# Substitutions in a minibinder against a Spirochaetota J domain-containing protein

The starting design was a 71-residue minibinder modelled against a J domain-containing protein from unclassified Spirochaetota. All structures and binding changes came from computation, not laboratory measurement.

Target: MINYIRILKPDDSATPEEIKQRYRELVKQNHPDIFPEDQRREQNLILMEINEAYLILHEHKDEVTEPPVQTVDENKLFPVIHKDPAYVYYKSGTDHLNQGNYIFNWSRYTPKNKKYHFDVRKGSLLRTASEALEHYTLAYKAYMKVCSSYPGSIWAADSLEKLNLIEKLNERYSEIIERLT

Starting design: HSNRKITAEELLDLAIAADASVEVEEENQEILEQLFEMGIHPVEGAEGKTVIVTEDSTVDDIKKQIEKLNQ

Structure prediction before any mutation:
């Protein structure tokens, strides 16, 4: 899941005008008109998330804010427009990061009879660590592509932060593999 | 000789050497947090030899379980 508050306001120095400009860019990149018909429901939900993030950043103001950009009717077909190439890599990186984190996400496990089960046998532990590292490696490559090829993109700041996070994750799981091999 | 509570690292070393999976009681938050910090995560379930870790488990308790599993 993309944290749109972080994309709109990458640090405390972002001015309201910069946040508004980032919002307009996010809306442009996620406009349902640029997606196939079978993706438009999802893109409308994404647009709603972007609008909520923008409203949260303005929630403490007394002034009237502009209404969020309205979603497009799912029943209308528009020509497919190429996505921002930086977003393509950022989304791929985020999807792989989420898959690696899903392998280790404790919240998806419900204890059975008030017990957690861990398969710590060598083969199973190696398989789990290797699977997670494959996803983190692909995520790292995708985020690196954003930072190196699209440094001016609205996606670049969070991509850099994710690179630093993934470096720590890779170090952890490489140590597990090294212990076992 | 240790009557002290087992650590996650000690548990892993013993379980790996015994080719055993591990069950940790939900109440044993100290071991669960240690496993989380080490990057070890739960699975749906496991077959085969299983070591059960309770809140008061010591190294000797786990070694005794392993001895029984190998009989």
């Amino acid at each position: 899941m993309i944290n749109y508050i972080r994309i709109l306001k990458p640090d405390d120095s972002a001015t309201p005008e910069e946040i508004k400009q980032r919002y307009r860019e996010l809306v442009k990149q996620n406009h349902p008109d640029i997606f196939p018909e079978d993706q438009r429901r999802e893109q409308n939900l994404i647009l709603m998330e972007i609008n909520e993030a923008y409203l949260i950043l303005h929630e403490h103001k007394d002034e009237v804010t502009e209404p969020p950009v309205q979603t497009v009717d799912e029943n209308k077909l528009f020509p497919v427009i190429h996505k921002d190439p930086a977003y393509v890599y950022y989304k791929s990186g985020t999807d792989h990061l989420n898959q690696g984190n899903y392998i280790f996400n404790w919240s998806r496990y419900t204890p059975k009879n008030k017990k957690y089960h861990f398969d710590v046998r060598k083969g199973s532990l190696l398989r789990t660590a290797s699977e997670a590292l494959e996803h983190y490696t692909l995520a790292y490559k995708a985020y690196m592509k954003v930072c190196s090829s699209y440094p001016g993109s609205i996606w670049a700041a969070d991509s850099l932060e994710k690179l630093n996070l993934i470096e720590k994750l890779n170090e952890r799981y490489s140590e597990i593999i090294e212990r076992l091999t | 000789h240790s009557n002290r509570k087992i650590t996650a690292e000690e548990l892993l070393d013993l379980a790996i050497a015994a080719d055993a999976s591990v069950e940790v009681e939900e109440e044993n938050q100290e071991i669960l947090e240690q496993l989380f910090e080490m990057g070890i995560h739960p699975v749906e379930g496991a077959e085969g030899k299983t070591v059960i870790v309770t809140e008061d488990s010591t190294v000797d308790d786990i070694k005794k379980q392993i001895e029984k599993l190998n009989q």

Residues numbered above 100 belong to the target, the others to the binder. The binder's first strand paired with a target strand through backbone hydrogen bonds, Val22 to Phe118 and Val24 to Tyr116. Its second helix and the following loop lay against Trp106, Tyr109, Tyr116 and Phe118. Each candidate was made from the best design so far, termed the template, and compared with it.

## Arginine in place of Ile16

Ile16, in the first helix, only grazed Val120, Leu125 and Leu180. With arginine there, predicted binding was superior, and the candidate became the template. Arg16 packed against Val120 and Lys122 and hydrogen-bonded to the Val120 backbone, which probably outweighed the like charge of Lys122.

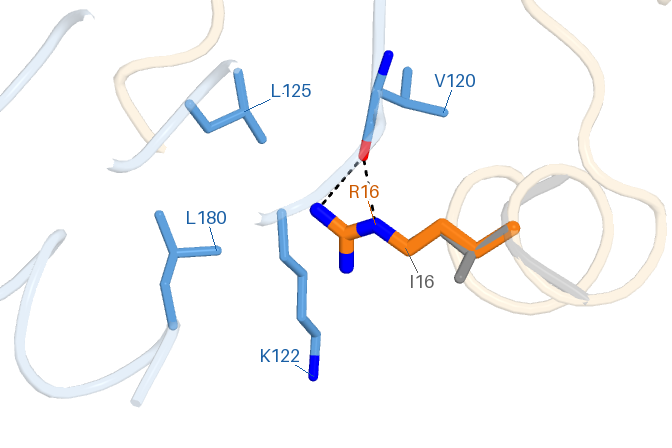
Arginine in place of Ile16 near Val120 and Lys122, the old binder overlaid on the new pose, with the old side chain gray, the new orange and target residues blue. Throughout, dashed lines are the polar contacts of just the one model drawn; the text goes by what most predictions agree on, which may be fewer bonds.

## Ile24, Phe26, Phe43 and Thr52

These replaced Val24, Glu26 and Val43, which bonded to the backbones of Tyr116, Lys114 and His117 respectively, and Ile52, which brushed Lys115. Modelled binding was greatly reduced. No reliable pose emerged, and no single substitution could be blamed.

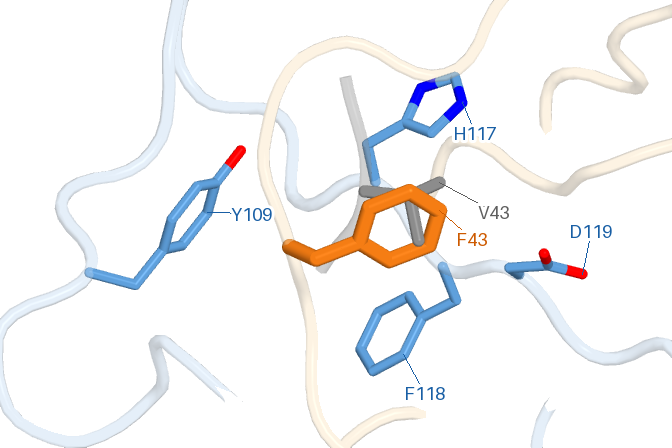
Phenylalanine in place of Val43, with target Tyr109, His117 and Phe118.

## Leucine in place of Pro42

Pro42, in the loop, rested against Trp106, Tyr109, Tyr116 and Phe118, and its backbone bonded to Tyr109. Judged against the template, leucine conferred sharply diminished predicted binding. The binder could not be placed with confidence. Proline's compact ring may both fit this aromatic cluster and hold the loop in shape.

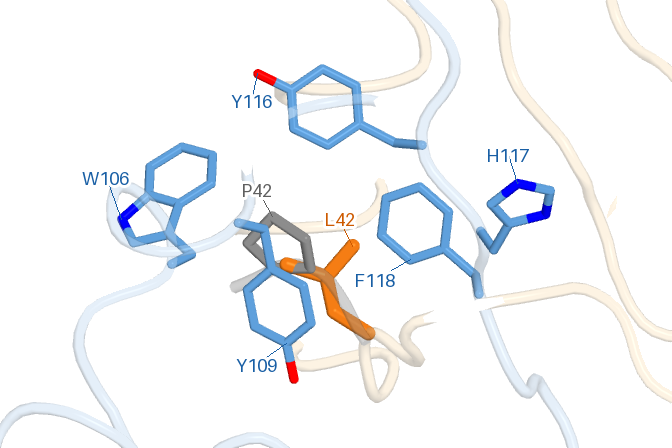
Leucine in place of Pro42, with target Trp106, Tyr109, Tyr116 and Phe118.

## Methionine in place of Glu23

Glu23, on the first strand, lay against Lys115 and His117 and hydrogen-bonded to the histidine. In the model, methionine left the binder worse at binding. It kept the packing but not the bond, and Ser21 also lost its bond to His117, suggesting that this face of the strand prefers polar partners.

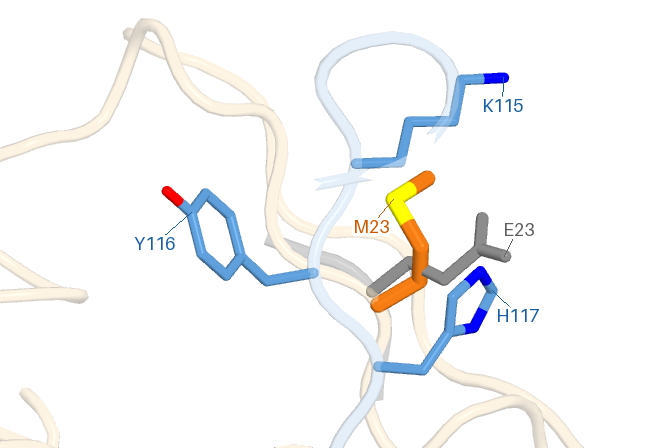
Methionine in place of Glu23, with target Lys115 and His117.

## Asp12, Tyr21, Trp38 and Tyr43

These replaced Leu12, which contacted Val120; Ser21 and Val43, both bonded to His117; and Met38, which grazed Ile176. The model indicated severely impaired binding. The pose was uncertain, although a charge beside Val120 or crowding by the added rings could have contributed.

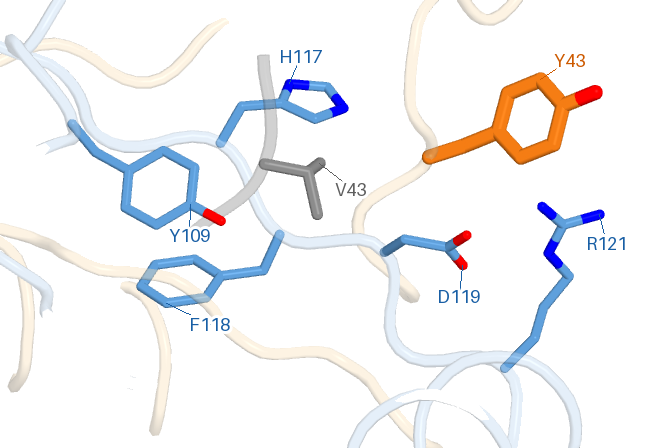
Tyrosine in place of Val43, overlaid on the earlier pose, with target His117, Phe118 and Asp119.

## Arginine in place of Glu26

Glu26, just beyond the first strand, packed against Lys114 and Tyr116 and bonded to the Lys114 backbone. Set against the template, the arginine candidate was far inferior in predicted binding. It had no dependable pose. A long, positive side chain may be poorly tolerated beside Lys114.

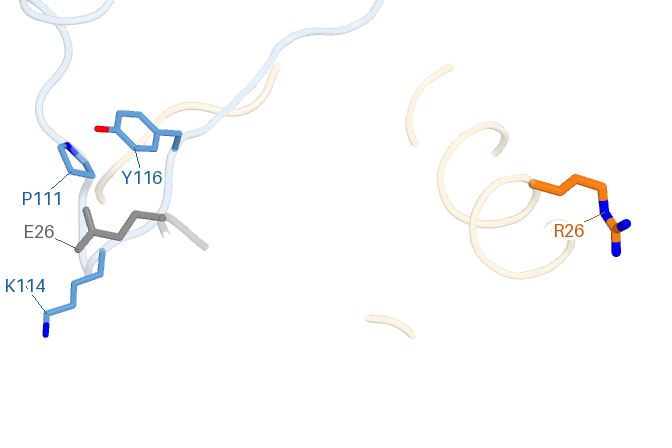
Arginine in place of Glu26, overlaid on the earlier pose, with target Pro111, Lys114 and Tyr116.

## Gln44 and Ser46

These replaced two loop residues: Glu44, which contacted Tyr109, and Ala46, which skimmed His117. With both applied, expected binding fell steeply. No credible pose was found, and the modest original contacts did not explain so large a loss.

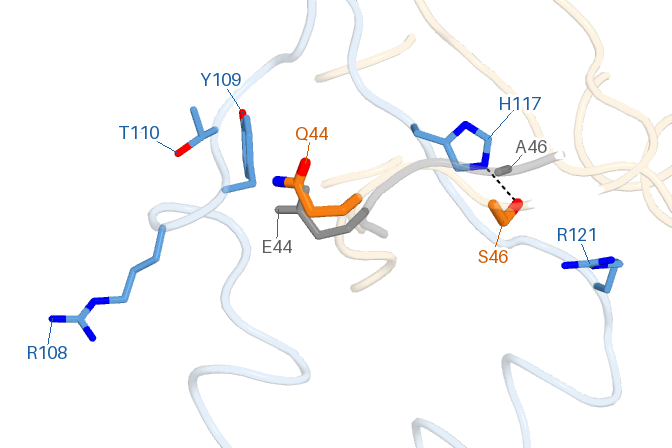
Glutamine in place of Glu44 and serine in place of Ala46, with target Arg108, Tyr109 and His117.

## Proline in place of Glu44

Glu44 lay against Tyr109 in the template. Proline here conferred diminished predicted binding. It still touched Tyr109, but Val43 lost contact with Asp119 and Leu35 with Trp106, perhaps because the constrained backbone shifted the loop.

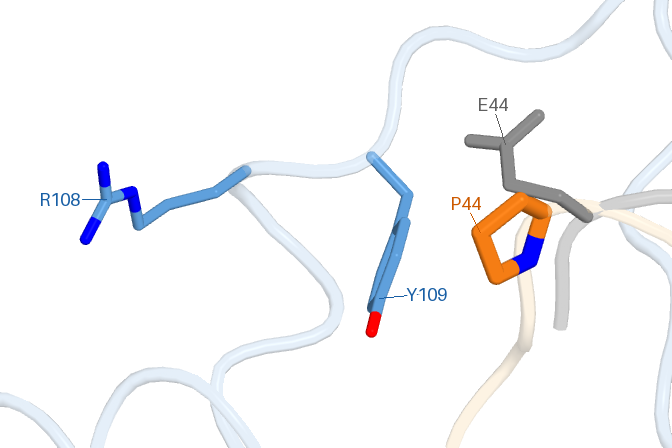
Proline in place of Glu44, with target Arg108 and Tyr109.

## Isoleucine in place of Val24

Val24 paired with the Tyr116 backbone and packed against Phe118. In the model, isoleucine alone left the binder worse at binding. Both interactions persisted, so the contacts offered no explanation; space for an extra carbon may be limited.

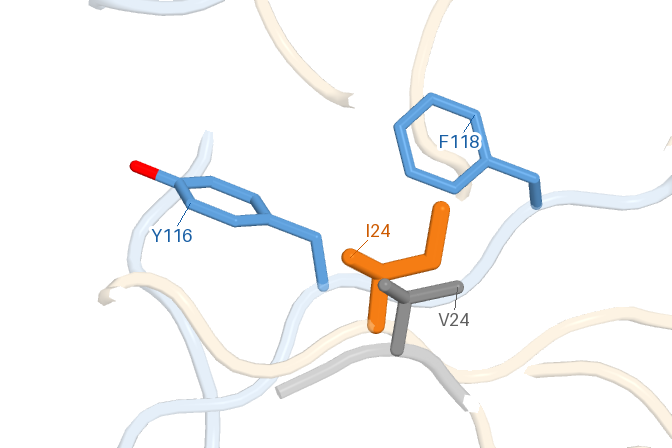
Isoleucine in place of Val24, with target Tyr116 and Phe118.

## Thr21 and Val26

These replaced Ser21, hydrogen-bonded to His117, and Glu26, which lay against Lys114 and Tyr116. The model indicated improved binding, and the candidate became the template. Both positions kept their interactions, Val26 added packing against Pro111, and His41 gained a hydrogen bond to Thr128. A compact nonpolar residue plausibly suits the Pro111 and Tyr116 rings, although neither substitution was tested alone.

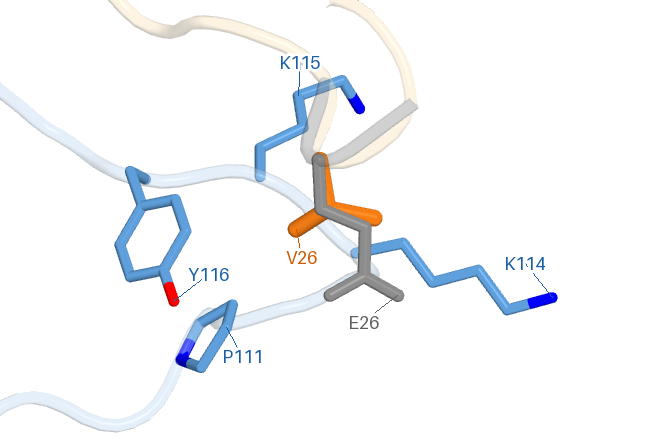
Valine in place of Glu26, with target Pro111, Lys114 and Tyr116.

## Aspartate in place of Gly45

Gly45, in the loop, made only marginal contact with His117. The aspartate candidate was inferior to the template in predicted binding. Asp45 found no steady partner, and the bond from His41 to Thr128 disappeared. The loop may need glycine's backbone freedom.

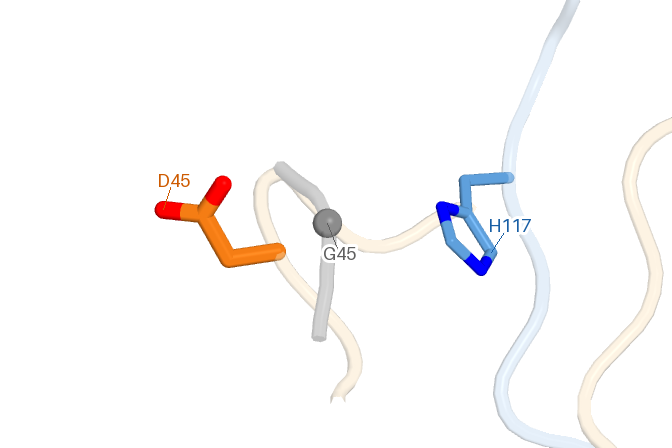
Aspartate in place of Gly45, with target His117.

## His35, Thr42, Ser44 and Val46

These replaced Leu35, against Phe118; Pro42, in the aromatic cluster; and Glu44 and Ala46, which grazed Lys112 and His117. Modelled binding was heavily reduced. No trustworthy pose resulted, consistent with the earlier removal of Pro42, though the other substitutions may have contributed.

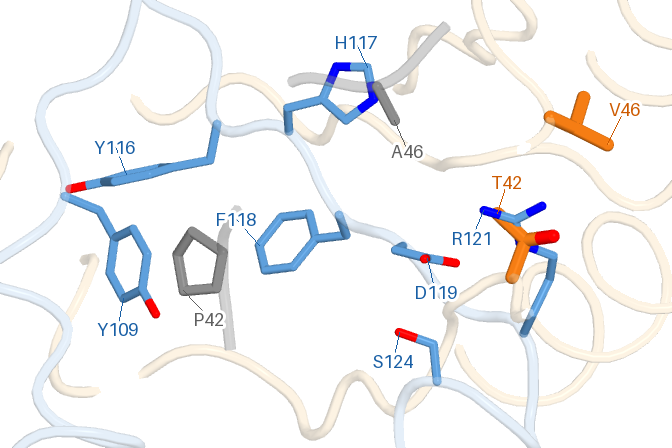
Threonine in place of Pro42 and valine in place of Ala46, overlaid on the earlier pose, with target Tyr109, His117 and Phe118.

## Ile16 and Phe41

These replaced Arg16, bonded to the Val120 backbone, and His41, bonded to Tyr109 and Thr128. Together they conferred greatly diminished predicted binding. Ile16 packed against Val120, and Phe41 against Ile103, Phe104, Trp106 and Thr128. Neither side chain could form hydrogen bonds, and the extra packing apparently did not compensate.

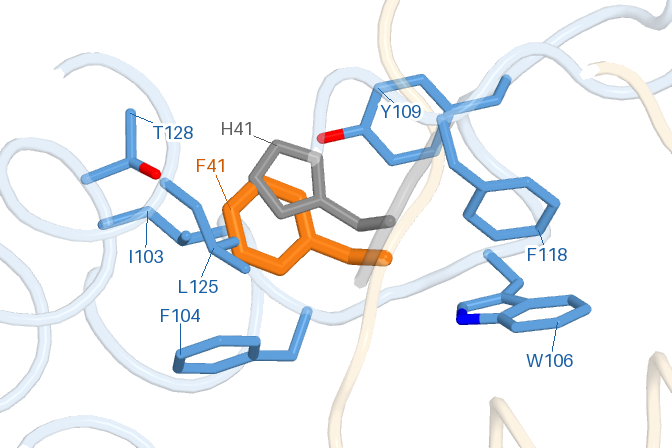
Phenylalanine in place of His41, with target Ile103, Phe104, Trp106 and Thr128.

## Isoleucine in place of Val22

Val22 paired with the Phe118 backbone and contacted Val120. In the model, isoleucine left the binder no better or worse at binding, so valine stayed. Ile22 added packing against Phe118, suggesting spare room but little to gain from filling it.

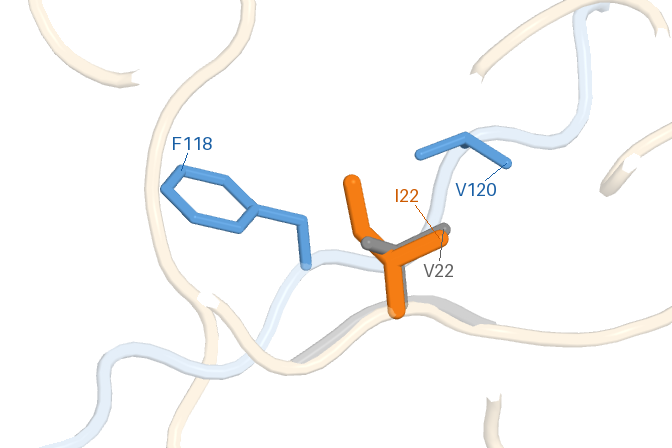
Isoleucine in place of Val22, with target Phe118 and Val120.

## Asp25, Phe35, Leu38 and Thr52

These replaced Glu25 and Ile52, both against Lys115; Leu35, against Phe118; and Met38, which brushed Ile176 and Arg179. The model indicated improved binding, and the candidate became the template. Phe35 reached both Trp106 and Phe118 from the second helix, and the Glu37 backbone gained a bond to Arg172. Thr52 still contacted Lys115, while Asp25 and Leu38 touched the target only lightly. Aromatic packing by Phe35 was a plausible cause, but was not isolated.

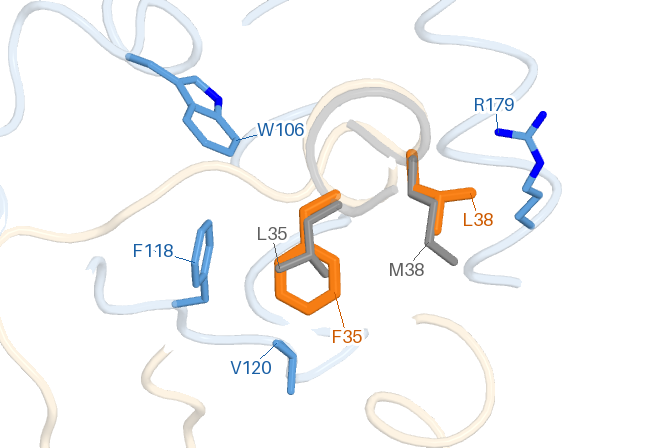
Phenylalanine in place of Leu35 and leucine in place of Met38, with target Trp106, Phe118 and Arg179.

## Asn21, Asp24, Phe40 and Val41

These replaced Thr21, now only lightly engaged; Val24, against Phe118; Ile40, against Phe118 and Leu125; and His41, bonded to Thr128. Predicted binding was far inferior to the template's. The pose could not be resolved. A charge beside Phe118 and removal of the histidine were both possible causes.

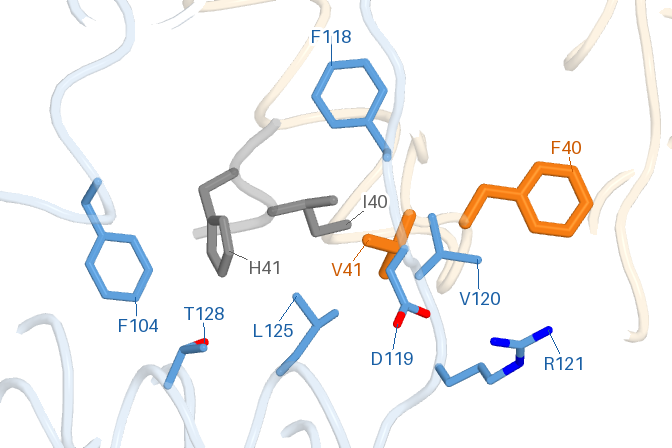
Phenylalanine in place of Ile40 and valine in place of His41, overlaid on the earlier pose, with target Phe118, Leu125 and Thr128.

## Met21, Leu41, Ile44 and Leu46

These replaced His41, which contacted Ile103 and Phe104 and bonded to Thr128, and the lightly engaged Thr21, Glu44 and Ala46. Expected binding dropped sharply. Met21 reached Asp119 and Leu46 reached His117, but Ile44 had no steady contact. Leu41 kept the packing without the bond, and Pro42 lost its bond to Tyr109. Trading hydrogen bonds for nonpolar contact probably hurt.

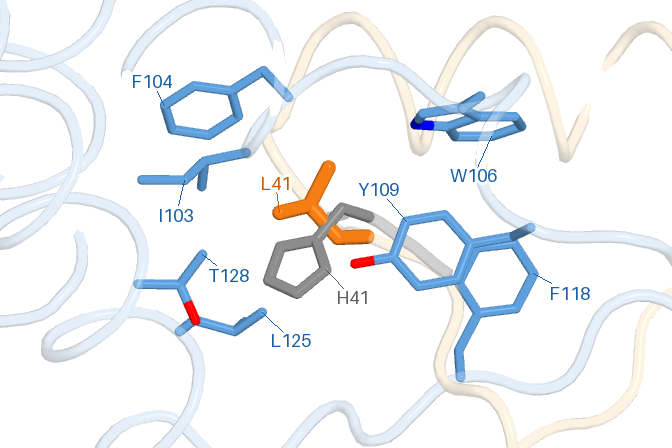
Leucine in place of His41, with target Ile103, Phe104 and Thr128.

## Leucine in place of Arg16

Arg16 bonded to the Val120 backbone and lay against Val120 and Lys122. Leucine conferred much weaker predicted binding. It packed against Arg121, Lys122 and Leu180, but the Val120 bond vanished, as did the Asp19 salt bridge to Arg121 and the His41 bond to Thr128. As with isoleucine, packing seemed unable to replace arginine's hydrogen bond.

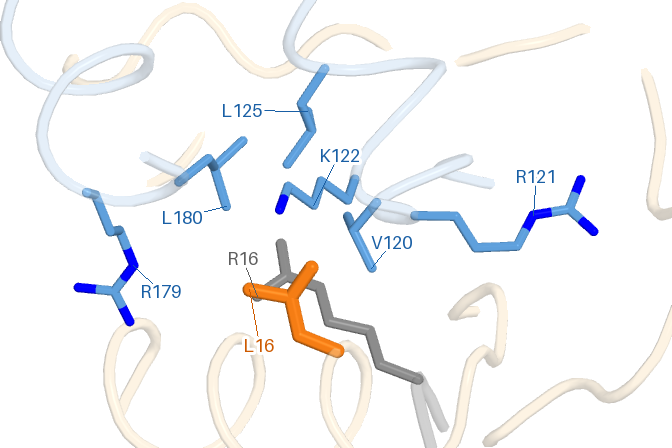
Leucine in place of Arg16, with target Val120, Arg121, Lys122 and Leu180.

## The resulting design and the target's preferences

The best design carried Arg16, Thr21, Asp25, Val26, Phe35, Leu38 and Thr52. Its interface was modelled with confidence, and its predicted binding far exceeded that of the starting design.

Final design: HSNRKITAEELLDLARAADATVEVDVENQEILEQFFELGIHPVEGAEGKTVTVTEDSTVDDIKKQIEKLNQ

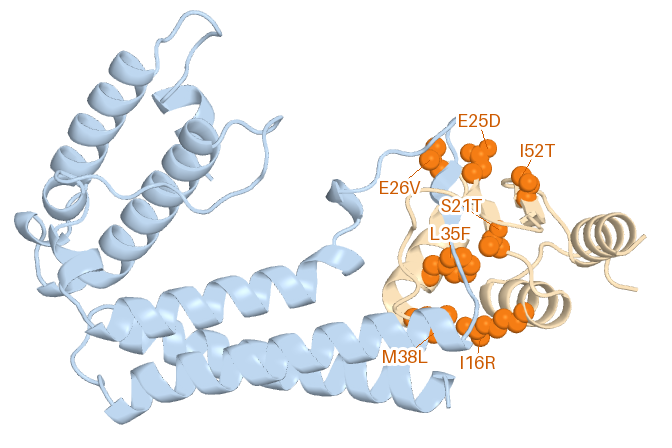
The final complex, with the target pale blue, the binder pale orange and the substituted side chains as orange spheres.

The predictions favored a binder that paired its backbone with target Lys114 to Phe118 through positions 22, 24, 26 and 43. Compact nonpolar side chains suited these sites, with isoleucine tolerated at 22 but not at 24. The target's aromatic cluster was covered by Leu32, Phe35, Phe36, Ile40 and the apparently critical Pro42. Around it, the predictions favored polar anchors: Arg16 to the Val120 backbone, Asp19 to Arg121, Glu23 to His117 and His41 to Thr128.

They disfavored nonpolar replacements at 16 and 23, arginine at 26, and loop changes at 42, 44 and 45. Every candidate that removed His41 or put an aromatic ring at 43 also fared poorly, although those changes always came with others.